# Side-chain swaps in a minibinder for a GNAT family acetyltransferase

The target is a GNAT family acetyltransferase from Pseudomonadota.

Target sequence: MKFSPGSAVEFRTFLPSDHERLVQLWHECDLTRPWNDPADDIRQCIENPSSELLVAIAGDILCGSVMMGCDGHRGWVYYLAVDPKTRHQGIGRTLMDYAETWMRARKVPKIQAMIRHDNLAVRGFYGRLNYRDGDVQLVQKWLTDETS

Starting binder: MEWEVEGYVFKLERRPQNPQGKPDVVVDIYRRDPETGELSLLIRLVQPAGPETSAEFLALVARLVRHVLLGEN

The two are predicted to dock like this:
């Protein structure tokens, strides 16, 4: 039996009441950085009609998330998080099945995620879902005013 | 709509979000206790906002059944 008998898991769109618990989950999953503001990331996702933020709730505990979007060319996944205490119960796979279905509904032919090179656990998870490494290099430039 | 597969009972219903929003499609998945017959809720899947159809959401439910609930070896 894959689920605890005492807790159902709900998969639904993010609500404002989830905010503090979601940011804490992201922190516990090492998904936050000092130069990124998670509140801005959430707001931009919610305000964008081409993106969606999904959460997983076990009982009254937020235990998972995935942020998904499409940019007119590809689908992208950000902030895939599963509480370590609830890993290996199918929550991560279910979140990604949701994201792939969301992309298929929008006729997106390829779903992509960026993974830090040193995050072997996350690379292993995606490998088990038959994701392949891309043959590309990511380049970046900040366009915001760092002094304001 | 309701159906049962391998001791899991599925109940699909549509719920309005608000007067101006799309109704949500919700699937509740229960485990039937083999000794008592009582249903325990395991999973609630709420269709995300956006353009996907009910058929695409039901395809998600079918994949969940195979991959997560039935634990295919």
């Amino acid at each position: 039996m894959k689920f605890s008998p005492g807790s159902a898991v709900e998969f639904r769109t993010f609500l404002p009441s989830d905010h503090e618990r979601l940011v804490q989950l992201w922190h516990e999953c090492d998904l936050t950085r000092p130069w990124n503001d998670p509140a801005d990331d959430i707001r931009q996702c919610i305000e964008n009609p081409s993106s969606e933020l999904l959460v997983a709730i076990a009982g009254d505990i937020l235990c998972g998330s995935v942020m998904m979007g499409c940019d007119g060319h590809r689908g992208w996944v950000y902030y895939l998080a599963v509480d370590p205490k609830t890993r290996h119960q199918g929550i991560g796979r279910t979140l990604m099945d949701y994201a792939e279905t969301w992309m298929r509904a929008r006729k997106v032919p390829k779903i992509q995620a960026m993974i830090r090179h040193d995050n072997l656990a996350v690379r292993g998870f995606y490998g088990r879902l038959n994701y392949r490494d891309g043959d590309v290099q990511l380049v970046q430039k900040w366009l915001t005013d760092e002094t304001s | 709509m309701e159906w049962e597969v391998e001791g899991y009972v599925f109940k699909l219903e549509r719920r309005p979000q608000n007067p101006q929003g799309k109704p949500d499609v919700v699937v509740d998945i229960y485990r039937r206790d083999p000794e008592t017959g009582e249903l325990s809720l395991l999973i609630r899947l709420v269709q995300p906002a956006g353009p996907e159809t009910s058929a695409e959401f039901l395809a998600l439910v079918a994949r969940l059944v195979r991959h997560v609930l039935l634990g295919e070896n």

All structures and binding effects described here are predicted, not measured.

## The helix and the neighbouring strands

The first mutant, p.Glu6Arg with p.Glu56Gln, is predicted to bind more strongly than the starting binder. Binder position 6, in a loop, makes no lasting target contact before or after. Helix position 56 still rests against target Ala105, and binder Gln47 gains a hydrogen bond to target Tyr98. Either swap could be responsible. Both enter the parent sequence, the best design so far, on which each new mutant is built.

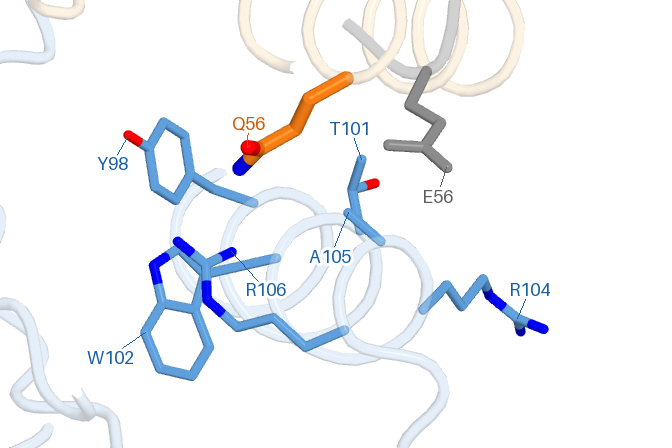
The p.Glu56Gln swap with target Tyr98, Arg104 and Ala105, showing the old side chain in gray, the new in orange and target residues in blue. These views use one predicted model apiece and draw its polar contacts as dashes; only those that persist from model to model count as bonds in the text.

With p.Leu60Ile in place, predicted binding is far weaker than for the parent sequence. On the binder helix, leucine touches target Asp97, Tyr98 and Thr101, whereas isoleucine misses Asp97. Isoleucine branches close to the backbone, which may suit both the helix and the local packing poorly.

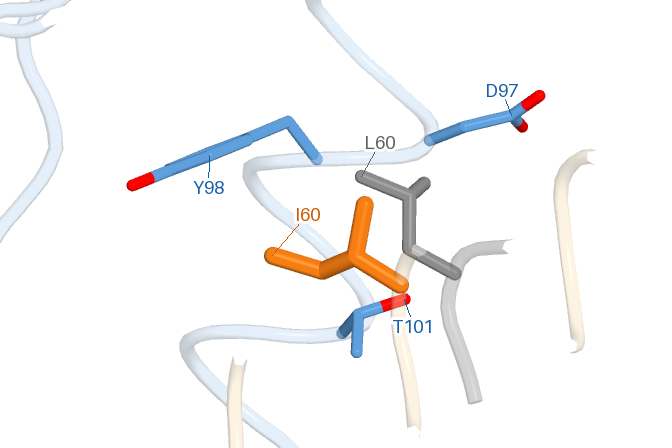
The p.Leu60Ile swap with target Asp97, Tyr98 and Thr101.

For p.Ile43Met, the computed change in binding is a decrease. Both side chains reach target Phe3 and Phe11 from the binder's third strand, but binder Ser40 now loses target Pro5, and binder Leu42 loses target Ser4. Although binder Leu64 gains target Asp97, flexible methionine may seat the strand less well.

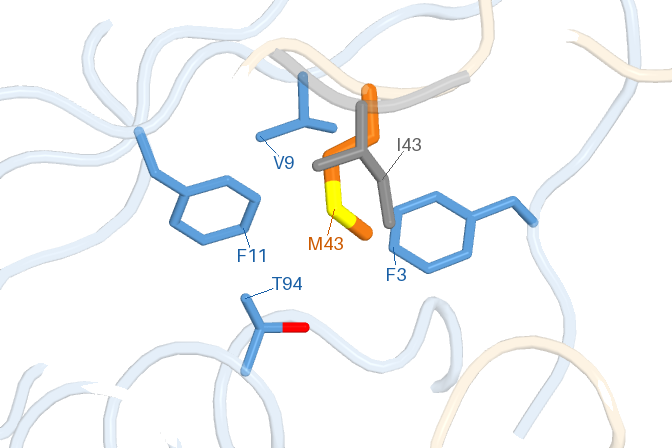
The p.Ile43Met swap with target Phe3, Val9, Phe11 and Thr94.

The p.Arg31His mutant roughly matches the parent sequence in predicted binding. Neither side chain at this second-strand position engages the target steadily. Elsewhere, binder Leu64 gains target Asp97 while binder Leu42 loses target Ser4. The swap is not kept.

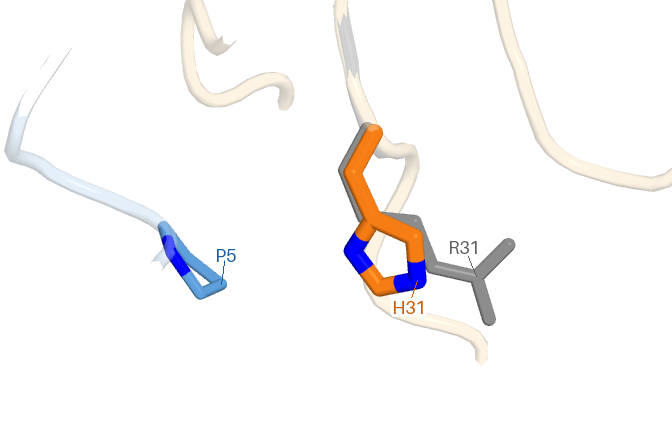
The p.Arg31His swap with target Pro5.

If p.Leu41Ser, p.Ile43Phe, p.Leu60Met and p.Leu70Lys are introduced, binding is expected to suffer greatly. In the parent sequence, strand residue Leu41 touches target Ala8, and Ile43 meets target Phe3 and Phe11. Of the two helix residues, only Leu60 holds steady contacts. The mutant cannot be placed reliably on the target, so its contacts are unknown, though disturbed nonpolar packing is plausible.

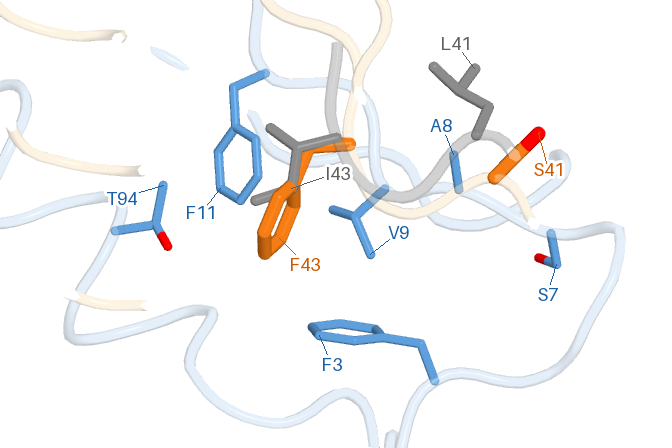
The p.Ile43Phe and p.Leu41Ser swaps with target Phe3, Ala8 and Phe11.

## The strand pairing and nearby helix positions

The mutant carrying p.Arg44Phe and p.Pro48Asp is predicted to bind far less strongly than the parent sequence. Binder Arg44 pairs the third strand with the target through backbone hydrogen bonds to target Val9 and Phe11, while binder Pro48 only grazes target Thr13. Arginine also lies against target Glu10, an acidic neighbour that may suit phenylalanine less well. No dependable complex emerges to test this idea.

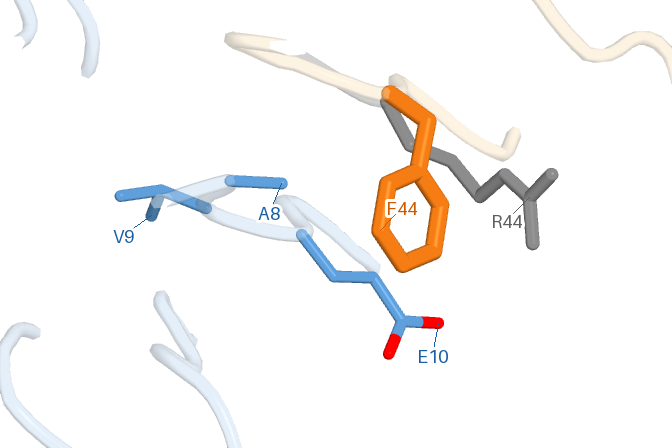
The p.Arg44Phe swap with target Ala8, Val9 and Glu10.

With p.Ser40Leu, p.Val46Leu, p.Ala59Tyr and p.Arg63Tyr in place, modelled binding is much weaker. On the parent strand, Ser40 touches target Pro5, and Val46 meets target Glu10 and Arg12 while bonding to the backbone of target Phe11. On the helix, Ala59 skims target Thr101 and Arg63 lies near target Arg104. Added bulk may crowd the interface, but the new arrangement is uncertain.

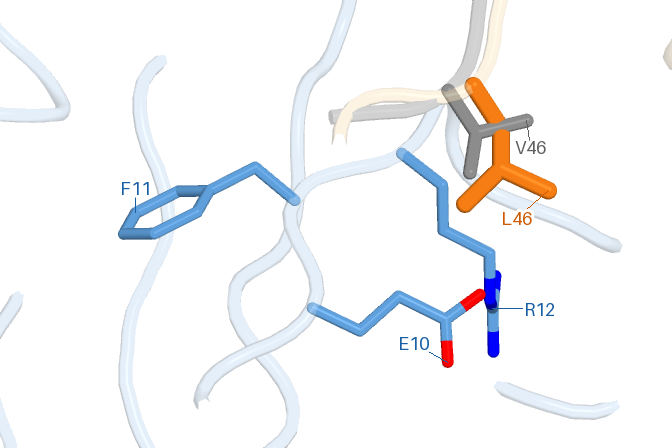
The p.Val46Leu swap with target Glu10, Phe11 and Arg12.

For p.Phe57Ile, the predicted change in binding is an increase. Phenylalanine on the binder helix only brushes target Tyr98, and isoleucine has no persistent contact. Binder Leu64, however, gains target Asp97, so the smaller side chain may act indirectly by letting the helix settle. The swap joins the parent sequence.

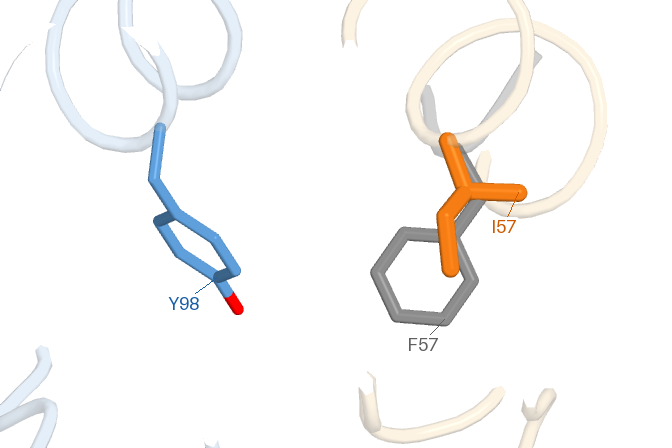
The p.Phe57Ile swap with target Tyr98.

The pair p.Ile43Met and p.Asn73Tyr underperforms the parent sequence in computed binding. Methionine keeps target Phe3 and Phe11 and adds Thr94. Tyrosine at the binder's C terminus leans on target Arg93, which asparagine hardly reached. Extra contacts thus need not help, and the result agrees with that for p.Ile43Met alone.

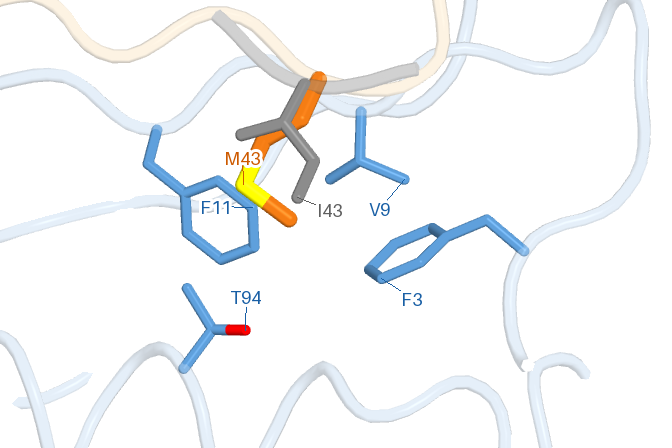
The p.Ile43Met swap with target Phe3, Phe11 and Thr94.

If p.Arg44Phe and p.Arg63Leu are introduced, the prediction is a severe impairment. In the current parent sequence, Arg63 forms salt bridges with target Asp97 and Glu100, and Arg44 lies along target Glu10. Both swaps remove positive charge beside acidic groups, a possible cause, although no trustworthy model of the complex results.

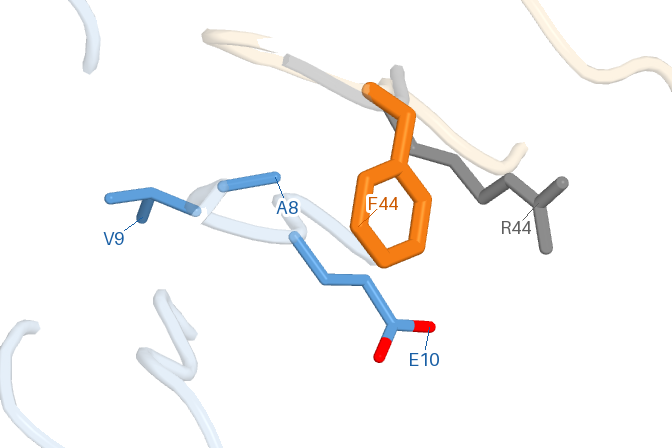
The p.Arg44Phe swap with target Ala8, Val9 and Glu10.

The mutant combining p.Arg44Lys, p.Val46Met, p.Ala59Val and p.Val68Ala is expected to bind much less strongly. It keeps the charge at binder position 44 but reshapes two pairing residues, enlarges Ala59 near target Thr101, and trims helix residue Val68, which touched target Phe3 and Arg93. Its placement is unresolved, and no single swap can be blamed.

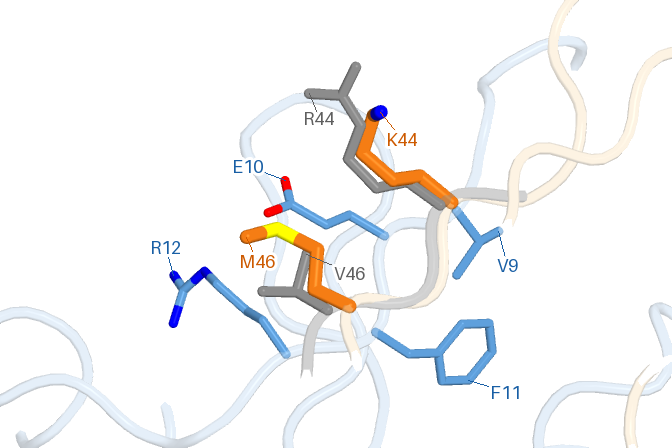
The p.Val46Met and p.Arg44Lys swaps with target Val9, Glu10, Phe11 and Arg12.

With p.Gln20His, p.Leu42Phe, p.Arg44Leu and p.Leu45Val in place, predicted binding is far weaker. In the parent sequence, loop residue Gln20 touches target Leu15, Leu42 covers target Phe3, Ser4 and Pro5, and Leu45 meets target Phe11. Changing both leucines along with Arg44 may disrupt the strand pairing, but the model is too uncertain to show this.

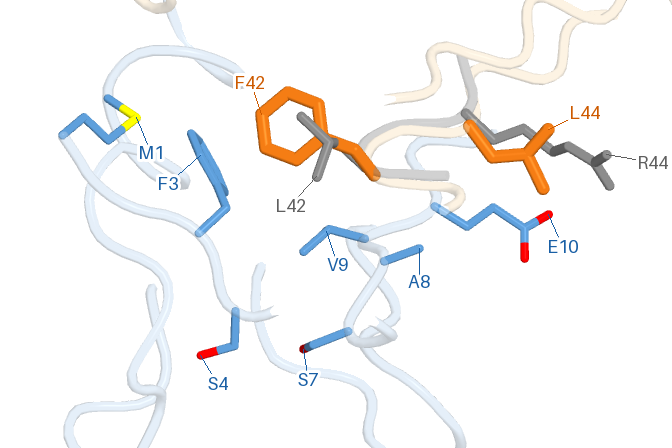
The p.Leu42Phe and p.Arg44Leu swaps with target Phe3, Ser4, Val9 and Glu10.

## The helix face and the periphery

For p.Leu60Gln with p.His67Arg, the computed change in binding is an increase. Binder Gln60 keeps target Thr101 but gives up Asp97 and Tyr98. At helix position 67, histidine touched and hydrogen-bonded to target Arg93. Arginine makes a backbone hydrogen bond there and adds a salt bridge to target Asp97, despite the like charge of target Arg104 nearby.

Binder Leu69 also gains target Phe3, while binder Arg63 loses its salt bridges and binder Gln56 leaves target Ala105. The new charge pairing may outweigh these losses, though neither swap is tested alone. Both are carried forward.

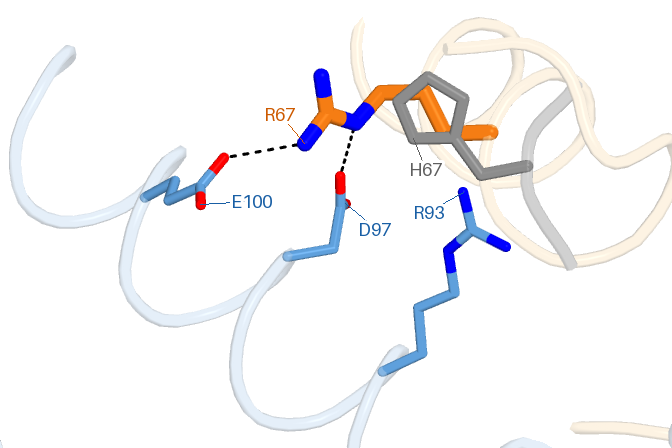
The p.His67Arg swap with target Arg93, Asp97 and Glu100.

The set p.Glu2Thr, p.Trp3Arg, p.Phe10Pro and p.Glu35Arg outperforms the parent sequence in predicted binding. Position 10 lies in the binder's first strand and the others in loops. None holds a target contact before or after, so the contacts do not explain the gain. All four are kept.

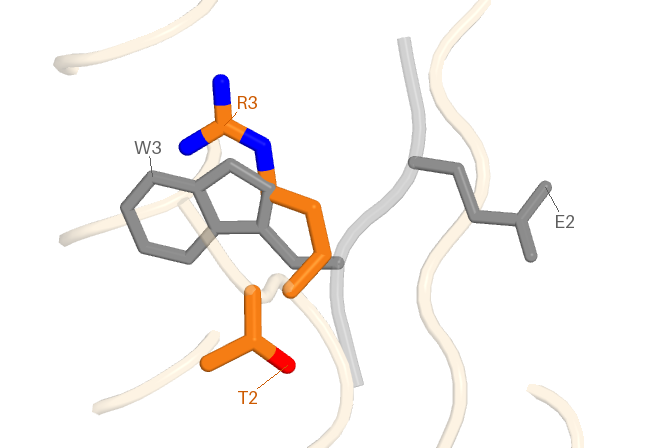
The p.Glu2Thr and p.Trp3Arg swaps, with the old binder laid onto the new pose and no target residue near enough to draw.

## Around the target's N terminus and helix

If p.Leu42Phe and p.Leu64Val are introduced, modelled binding is greatly impaired. Binder Leu42 fits against target Phe3, Ser4 and Pro5, and helix residue Leu64 reaches target Asp97. A ring may be too bulky at the first site, or valine too short at the second, but there is no reliable complex to inspect.

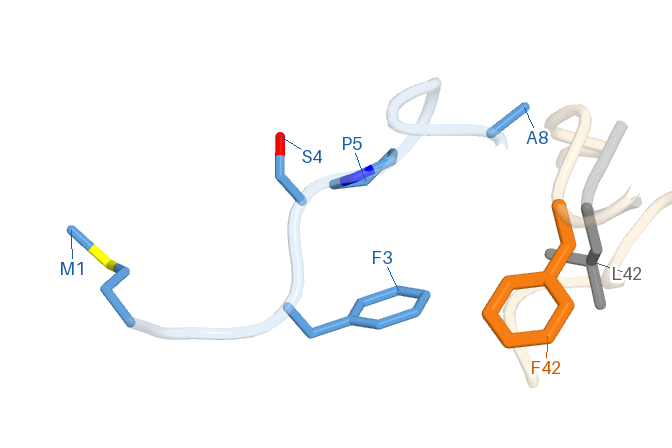
The p.Leu42Phe swap with target Phe3, Ser4 and Pro5.

The p.Val68Leu mutant is predicted to bind far less strongly than the parent sequence. Valine, near the end of the binder helix, sits against target Arg93 and Thr94. Leucine keeps both and also reaches target Met1 and Phe3. Lost contacts therefore cannot explain the result, and the longer side chain may instead strain a snug site.

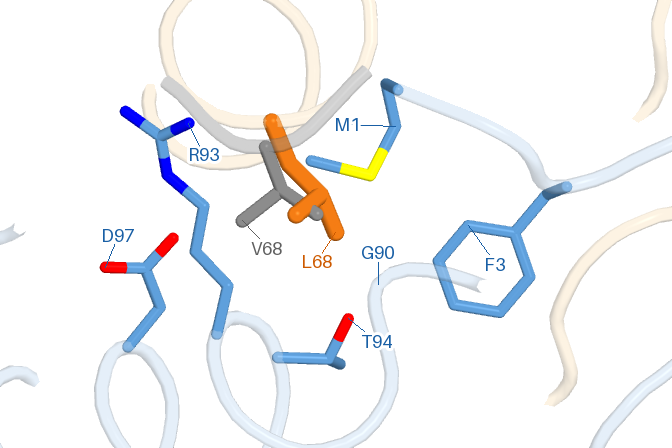
The p.Val68Leu swap with target Met1, Phe3, Arg93 and Thr94.

With p.Leu42His and p.Ile43Val in place, computed binding is much weaker. Binder His42 retains the backbone hydrogen bond to target Val9 but loses target Phe3, Ser4 and Pro5, while binder Val43 holds only target Phe11. Binder Ser40 and Leu69 also lose target Pro5 and Phe3, respectively. Backbone pairing apparently needs the support of nonpolar packing around target Phe3.

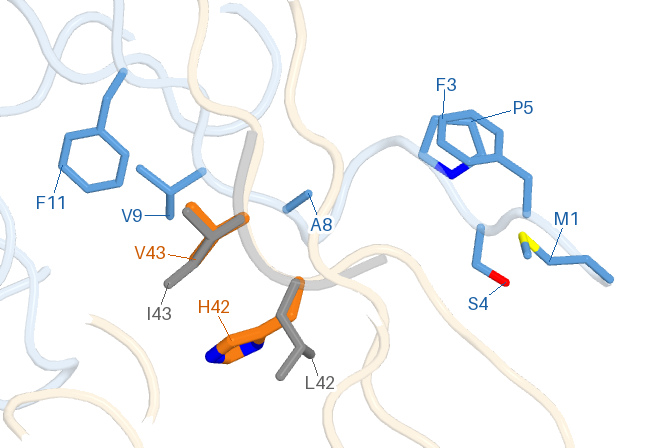
The p.Leu42His and p.Ile43Val swaps with target Phe3, Pro5, Val9 and Phe11.

For p.Ser40Asn, p.Gln60Met, p.Arg63Lys and p.Leu69Glu together, the predicted change in binding is a large decrease. Binder Met60 adds target Asp97 and Tyr98, and binder Lys63 trades a hydrogen bond to target Thr101 for salt bridges with target Asp97 and Glu100. However, the binder shifts: its Glu69 leaves target Phe3, its Asn40 scarcely reaches target Pro5, and its Leu42 loses target Ser4 and Pro5. Gains along the target helix seem unable to repay losses at the target's N terminus.

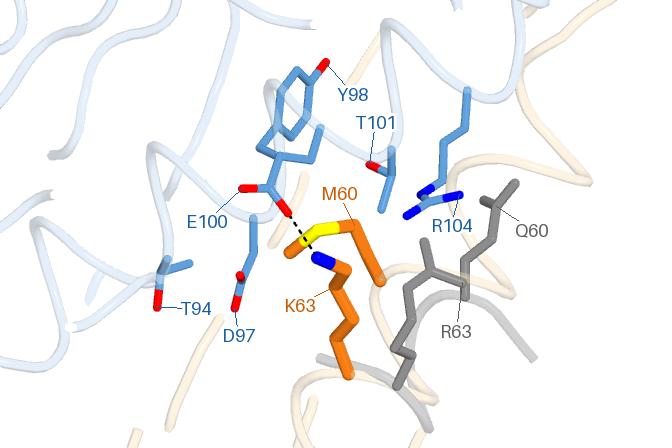
The p.Arg63Lys and p.Gln60Met swaps with target Asp97, Tyr98, Glu100 and Thr101.

## The whole interface

The best design carries p.Glu2Thr, p.Trp3Arg, p.Glu6Arg, p.Phe10Pro, p.Glu35Arg, p.Glu56Gln, p.Phe57Ile, p.Leu60Gln and p.His67Arg. Its interface is modelled with confidence, and its predicted binding is far better than that of the starting binder.

Final sequence: MTREVRGYVPKLERRPQNPQGKPDVVVDIYRRDPRTGELSLLIRLVQPAGPETSAQILAQVARLVRRVLLGEN

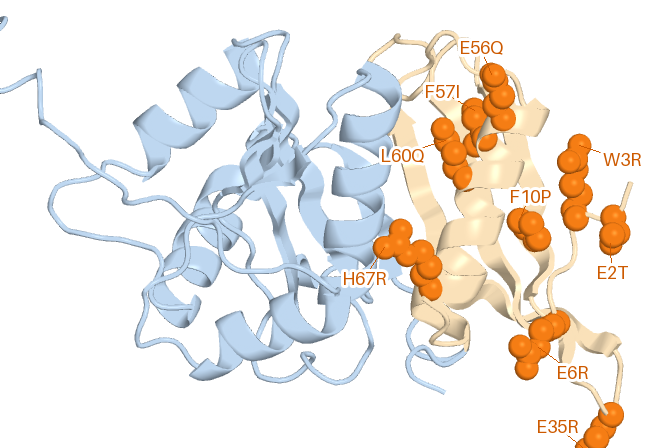
The final complex, with the target pale blue, the binder pale orange and side chains that differ from the start as orange spheres.

The predictions favor a binder strand whose positions 42, 44 and 46 pair with the backbone of target Val9 and Phe11. Aliphatic Leu42 and Ile43 cover target Phe3, Ile43 and Leu45 meet target Phe11, and Arg44 and compact Val46 lie beside target Glu10.

On the binder helix, they favor polar Gln60 at target Thr101 together with positive Arg67, which bridges to target Asp97 and Glu100 in the final model. Binder Arg63 hydrogen-bonds to target Thr101, while nonpolar Leu64, Val68 and Leu69 complete the binder's face. Just outside it, isoleucine is preferred to phenylalanine at position 57.

The clearest swaps to avoid, each unfavorable alone in the predictions, are p.Ile43Met, p.Leu60Ile and p.Val68Leu. Replacing binder Leu42 or Arg44 also looks risky, though that evidence comes only from combined swaps. Overall, the predictions favor preserving the strand pairing and the fit around target Phe3 over simply adding contacts.